User: The target is a DUF6922 domain-containing protein from Flavobacteriaceae, possibly a single domain of it: MKKSHNIASSKGKNLKGYFPGPVFWDVDPSVLDVEKDKIFIIERVLSRNMGDPQYFELLERLYPISDIVRCAKKSEQICGNSSIRAVAKRYGIRPDHMKNYNPSFG

The starting minibinder is: NEIVRILRELIKKSKNPRHRRALRLMLAMAKKIDVSSKKALKILRRAKRGNSDGDFEDAFFPVIWIFYKVYGDPFLRILREIFRRQ

In silico complex, binder last:
């Protein structure tokens, strides 16, 4: 049995209350467009996930993993070695393939 | 009380007016309700060492998280207003 996910998913979707915590501390998430603001949403969630896998799961419900990975590799906006390592671990990519990774040795 | 002292020092160091206004909001909130914890103090001490005017998001996002846990969405509404004025 097939549920029609296409009808409900892209139009009218709004992010109010969707990502827990203050990921969008500087904008009201209810005004974000899942399609138009795709890159901004991916970049922000990958930067501000606090290491919590819940954020990756929620992001993957919005976008194909291939799009998330492509953005993770191309973006110059995803900062913070802790966040970068979490992204890299989740998607099986090398942290040094992300543009702002700074391999500091403790 | 130590949180208040660290916030005052960050305000004094900050050259960015928007960052200063956000820090002053957080200072006022810290005076009203004690947000102290070992975790909060670690985060603020790290922010103090890391230069307040660098990447505000990288330095202060964990601080924003601390105040969000206490004040919730009303805090974010005010913070968004501070950063919306461009």
């Amino acid at each position: 049995m097939k549920k029609s996910h296409n009808i409900a998913s892209s139009k009218g979707k709004n992010l109010k209350g969707y990502f827990p915590g203050p990921v969008f501390w500087d904008v009201d998430p209810s005004v974000l467009d899942v399609e138009k603001d795709k890159i901004f949403i991916i970049e922000r969630v990958l930067s501000r996930n606090m290491g919590d896998p819940q954020y990756f799961e929620l992001l993957e419900r919005l976008y194909p993993i291939s799009d998330i990975v492509r953005c993770a590799k191309k973006s110059e906006q995803i900062c913070g070695n802790s966040s970068i390592r979490a992204v890299a671990k989740r998607y099986g990519i090398r942290p040094d393939h992300m543009k702002n990774y700074n391999p500091s040795f403790g | 009380n130590e949180i208040v002292r660290i916030l005052r020092e960050l305000i004094k160091k900050s050259k960015n007016p928007r960052h200063r206004r956000a820090l002053r909001l957080m200072l006022a909130m810290a005076k009203k309700i004690d947000v102290s914890s070992k975790k909060a103090l670690k985060i603020l001490r790290r922010a103090k060492r890391g230069n307040s005017d660098g990447d505000f998001e990288d330095a202060f996002f964990p601080v924003i998280w601390i105040f969000y846990k206490v004040y919730g969405d009303p805090f974010l509404r005010i913070l968004r207003e501070i950063f919306r004025r461009q």

Where do they meet?

Advisor: The binder's fourth and fifth helices lie against the target's Gly21 to Asp28 loop and nearby Arg44, Arg48 and Met50. All structures and binding effects here are computed, and only experiments could confirm them.

User: What does Glu57Tyr+Leu79Trp do to the starting design, our incumbent?

Advisor: Binder Glu57, in helix 4, forms salt bridges with target Arg44 and Arg48 but lies near negatively charged Asp26. Both it and Leu79, in helix 5, touch target Trp25. The pair ranks worse, with no reliable pose. Lost salt bridges or crowding by the rings could be responsible.

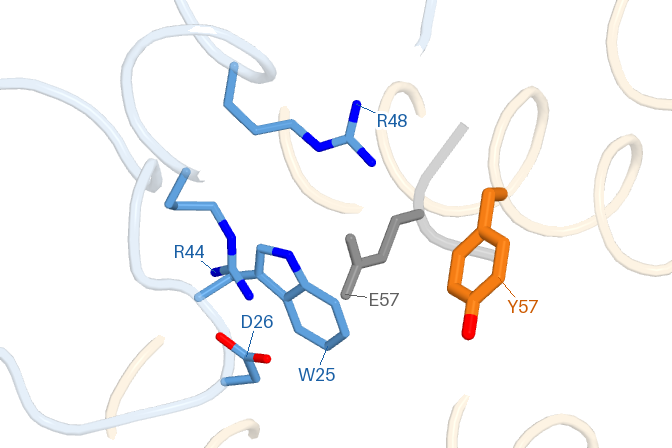
Glu57Tyr near target Trp25, Asp26, Arg44 and Arg48, with the old side chain gray, the new orange and the target blue. Here and below, any dashes link polar atoms that lie close in one sampled model; a bond that most other predictions lack is treated as absent in the text.

User: And Leu79Gln+Arg80Gln?

Advisor: Next to Leu79, binder Arg80 hydrogen-bonds to the backbone of target Phe24 and Val27 and lies along Trp25 to Asp28. Predicted affinity decreases, and the binder's placement is uncertain. Glutamine may be too polar at 79, too short at 80, or both.

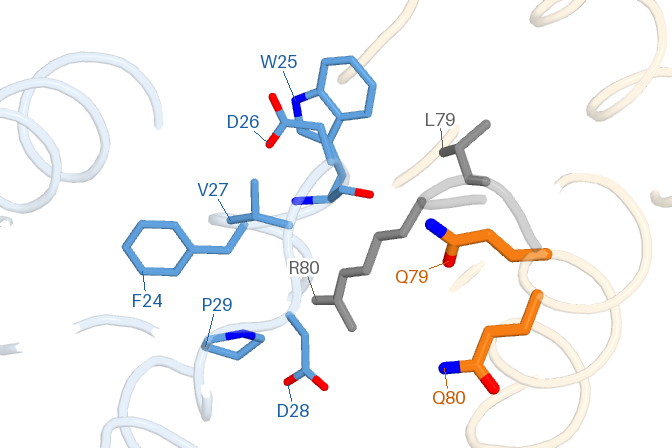
Leu79Gln+Arg80Gln beside target Phe24 to Pro29.

User: What about Asp58Leu+Phe61Leu, in helix 4?

Advisor: Binder Asp58 pairs with target Arg48, while Phe61 contacts Pro22, Val23, Trp25, Arg48 and Met50. The calculation disfavors this variant and leaves its contacts unresolved. Leucine cannot form Asp58's salt bridge, though either substitution could be the cause.

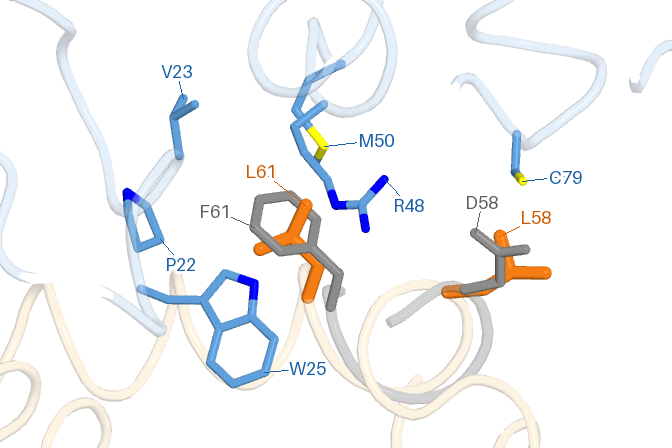
Asp58Leu+Phe61Leu with target Pro22, Trp25, Arg48 and Met50.

User: How does Leu76Tyr+Arg80Gln fare?

Advisor: Binder Leu76, in helix 5, rests on target Pro22 and Trp25, and Arg80 holds the loop's backbone. This is a predicted loss, without a dependable pose. Tyrosine may be too bulky, or Arg80's hydrogen bonds may be missed.

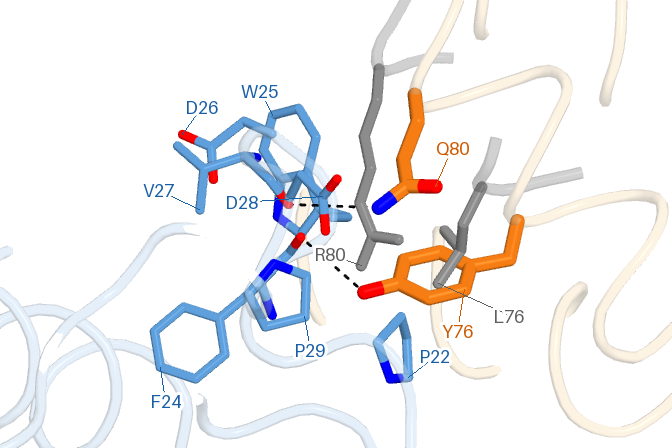
Leu76Tyr+Arg80Gln near target Pro22, Phe24, Trp25 and Val27.

User: Next is Phe61Ile+Leu79Glu.

Advisor: Both original residues touch target Trp25. The variant ranks worse, and no clear arrangement emerges. A charge against that ring may be costly, but isoleucine's effect cannot be separated out.

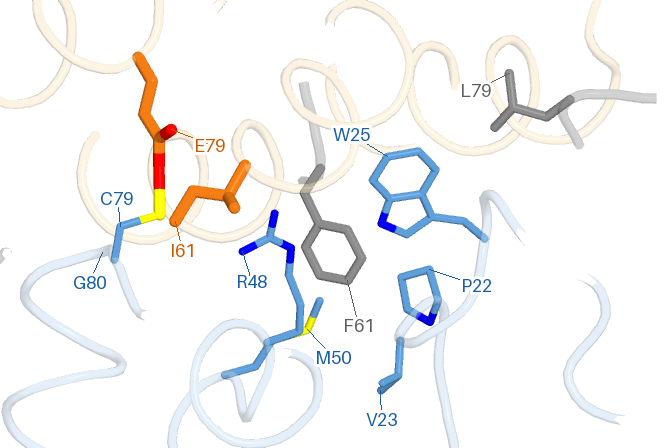
Phe61Ile+Leu79Glu with target Pro22, Trp25, Arg48 and Met50.

User: What about Tyr68Lys alone?

Advisor: Binder Tyr68, in helix 4, covers target Gly21 and Pro22. Predicted affinity decreases. The new contacts are uncertain, but a flexible, charged lysine probably covers this patch less well than a flat ring.

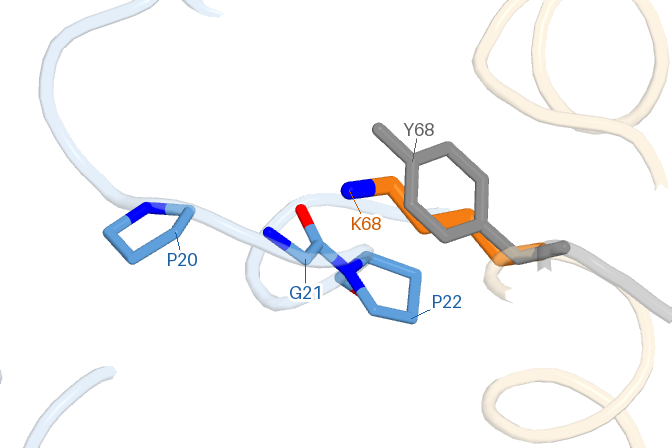
Tyr68Lys beside target Pro20, Gly21 and Pro22.

User: And Arg80Glu?

Advisor: Binder Arg80 donates hydrogen bonds to the loop, close to target Asp26 and Asp28. Reversing its charge is disfavored by the calculation, with no trustworthy pose. Glutamate cannot donate those bonds and may repel the aspartates.

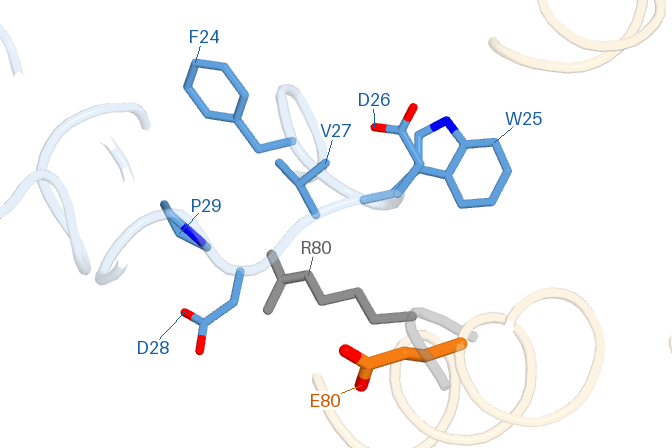
Arg80Glu beside target Phe24 to Pro29.

User: How about Glu57Ile+Ile64Met?

Advisor: Binder Glu57 bridges the target arginines, and Ile64, further along helix 4, touches Pro22 and Trp25. The result is a predicted loss with unsettled geometry. Removing Glu57's charge is again a possible cause, though methionine may also fit poorly.

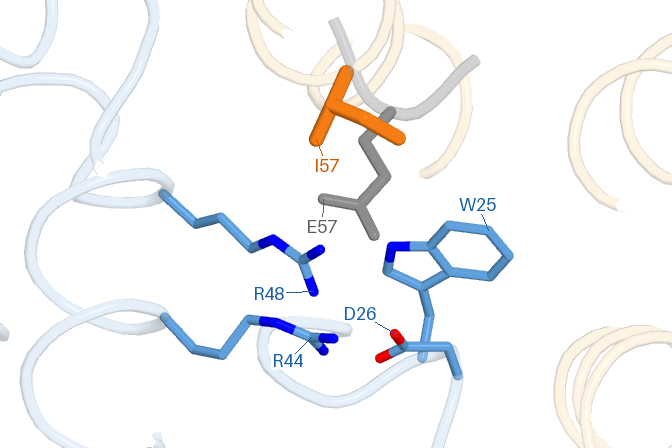
Glu57Ile near target Trp25, Asp26, Arg44 and Arg48.

User: What does Phe61Asp do?

Advisor: Binder Phe61 sits among target Pro22, Val23, Trp25, Arg48 and Met50. Aspartate ranks worse and yields no convincing pose. Despite Arg48, these largely nonpolar surroundings may penalize a buried charge.

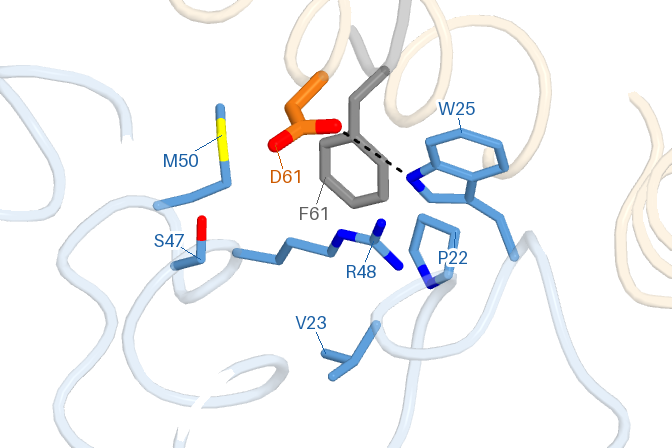
Phe61Asp among target Pro22, Val23, Trp25, Arg48 and Met50.

User: And Glu57Arg+Phe61Trp?

Advisor: Both original residues contact target Trp25 and Arg48. Predicted affinity decreases, and the interface is poorly defined. Arginine may repel the target's arginines, and tryptophan may crowd the site.

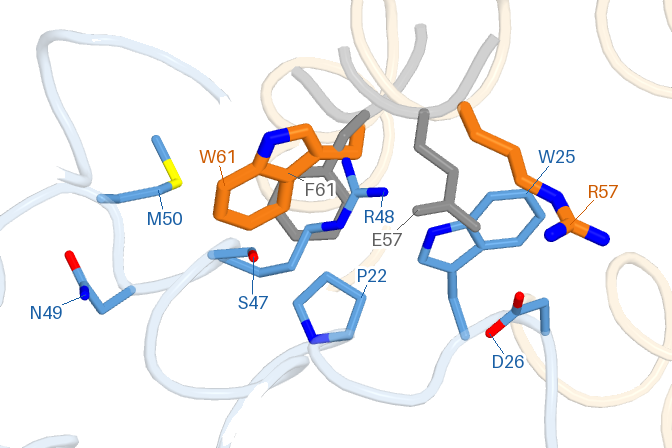
Glu57Arg+Phe61Trp with target Trp25, Asp26, Arg48 and Met50.

User: What about Phe61Ser+Ile64Leu?

Advisor: Binder Phe61 and Ile64 share target Pro22 and Trp25. This pair brings a large predicted gain and becomes the incumbent. Ser61 hydrogen-bonds to target Arg48, while Leu64 keeps Ile64's partners. Binder helix 2 joins in: Arg18 pairs with Asp26, and His19 and Ala22 meet Trp25, although Glu57 loses its salt bridge to Arg48. A small, neutral residue at 61 may let the binder settle differently, but neither substitution is tested alone.

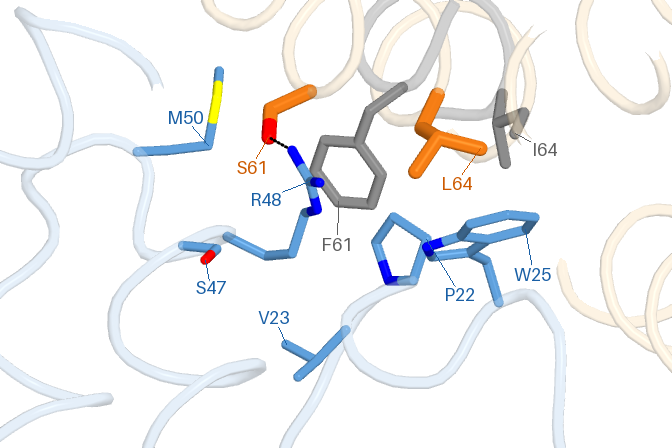
Phe61Ser+Ile64Leu with target Pro22, Trp25, Arg48 and Met50.

User: How does Asp73Glu compare with that?

Advisor: Binder Asp73, in helix 5, makes no lasting contact with the target. The ranking is essentially unchanged, so the incumbent stays. Glutamate keeps the charge and also stays clear of the target. Binder Trp65 loses contact with target Tyr55, at no apparent cost.

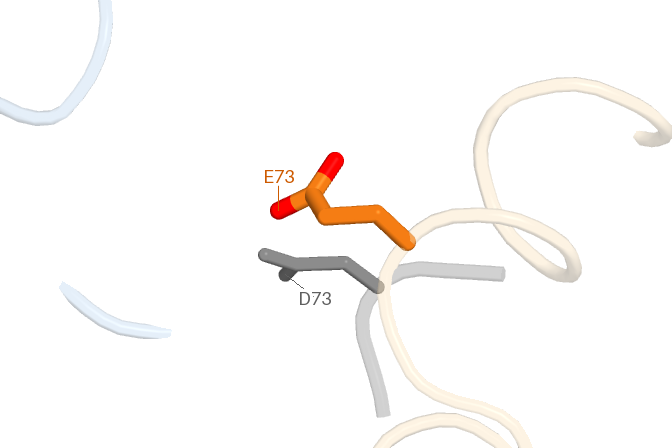
Asp73Glu, with no target residue close enough to draw.

User: And Pro62Ser?

Advisor: Binder Pro62, in helix 4, leans on target Met50. Serine is favored by the calculation and is carried forward. It only grazes Met50, but binder Glu57 regains its salt bridge with Arg48. Removing proline may relax the helix and help position Glu57.

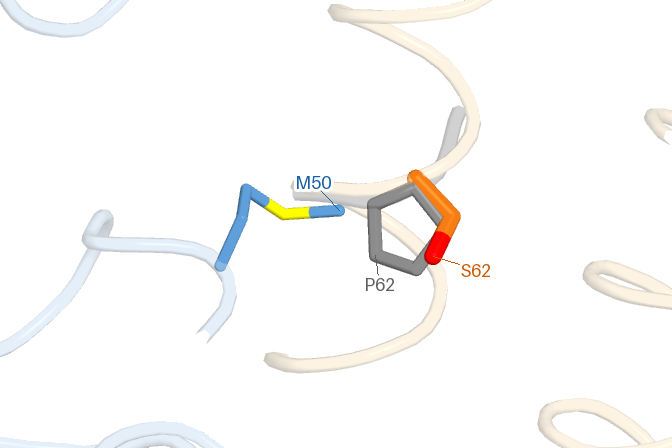
Pro62Ser beside target Met50.

User: What does Trp65Thr+Leu76Val do?

Advisor: Binder Trp65, in helix 4, spans target Gly21, Pro22, Met50 and Tyr55, while Leu76 touches Pro22 and Trp25. Predicted affinity increases, making this the incumbent. Thr65 keeps only Met50 and Val76 only Pro22, while binder Asp55, in a loop, reaches target Gly80. Smaller side chains may allow a closer fit elsewhere, though the credit belongs to the pair.

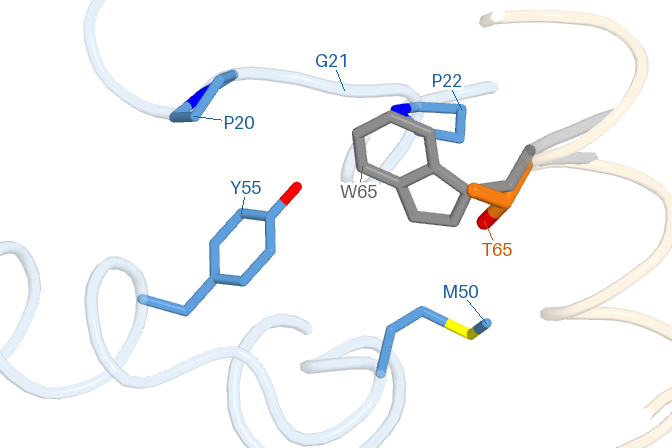
Trp65Thr near target Gly21, Pro22, Met50 and Tyr55.

User: How about Ser61Tyr+Tyr68Asn?

Advisor: Binder Ser61 hydrogen-bonds to target Arg48, and Tyr68 covers Gly21 and Pro22. The variant ranks far worse. Tyr61 contacts Pro22, Val23, Arg48 and Met50 and hydrogen-bonds to Val23's backbone, while Asn68 keeps only Pro22. However, binder His19 and the Glu57 backbone lose hydrogen bonds to Arg48, and Asp58 stops nestling against target Ser82. Bulk at 61 may disturb that network, and losing the ring at 68 may add to the cost.

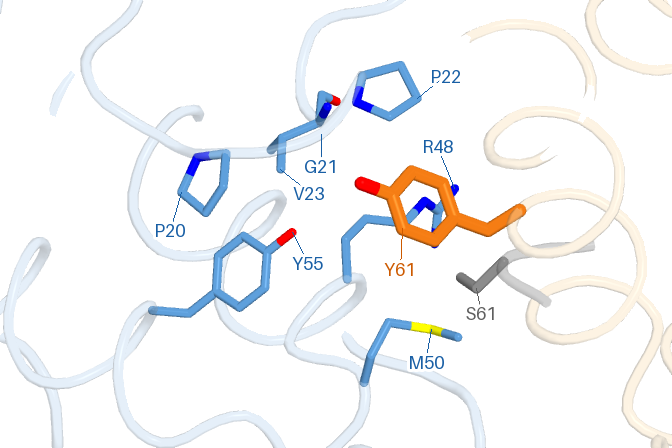
Ser61Tyr among target Pro22, Val23, Arg48 and Met50.

User: And Lys42Arg+Pro74Ser?

Advisor: Neither binder Lys42, in helix 3, nor Pro74, in helix 5, touches the target consistently. The pair gives a large predicted loss. The replacements make no steady contact either. Binder Ser61 gains target Met50, but Arg46 loses it, and Asp55 loses Gly80 and its hydrogen bond to Asn81. The contacts do not explain how these substitutions cause this; a shift in the binder's fold is one possibility.

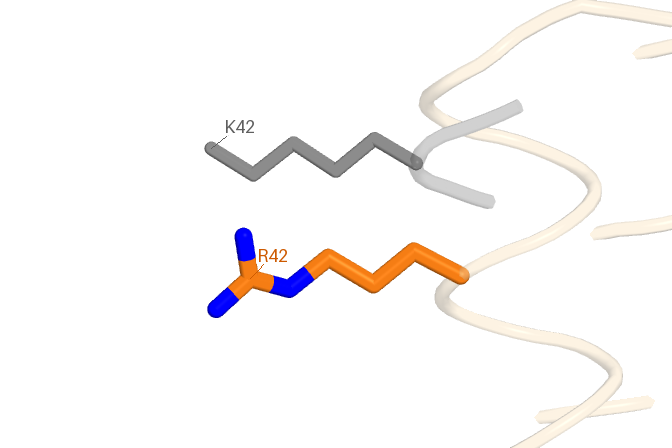
Lys42Arg, with no target residue close enough to draw.

User: Which design comes out best overall?

Advisor: The one carrying Phe61Ser+Pro62Ser+Ile64Leu+Trp65Thr+Leu76Val, which ranks far better than the start and has a confidently predicted interface: NEIVRILRELIKKSKNPRHRRALRLMLAMAKKIDVSSKKALKILRRAKRGNSDGDFEDAFSSVLTIFYKVYGDPFVRILREIFRRQ

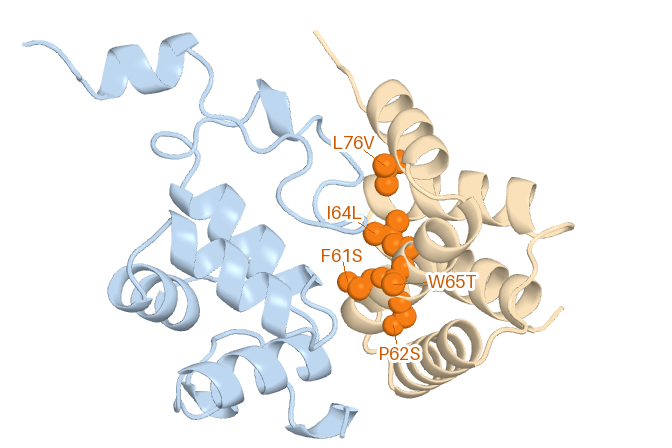
The final complex, with the target pale blue, the binder pale orange and the changed side chains as orange spheres.

User: So what does this target want from a binder?

Advisor: The predictions favor nonpolar cover for target Pro22 and Trp25. Binder Leu64 touches both, Tyr68 and Val76 meet Pro22, and His19, Ala22, Phe60, Leu79 and Phe83 surround Trp25. Arginines suit the loop's acidic stretch, with binder Arg18 pairing with Asp26 and Arg80 holding the backbone.

Target Arg48 takes polar partners: binder His19, acidic Glu57 and small, neutral Ser61. Binder Asp55 and Asp58 hydrogen-bond to the target's Asn81 and Ser82 region, while Arg46 and Thr65 meet Met50.

The predictions also favor serine over proline at binder position 62, and smaller residues at 65 and 76 together. They argue against aspartate at 61, lysine at 68 and glutamate at 80. Paired substitutions suggest, less firmly, avoiding bulk at 61, keeping Glu57 and Leu79, and not changing Lys42 and Pro74 together, even though both lie outside the interface.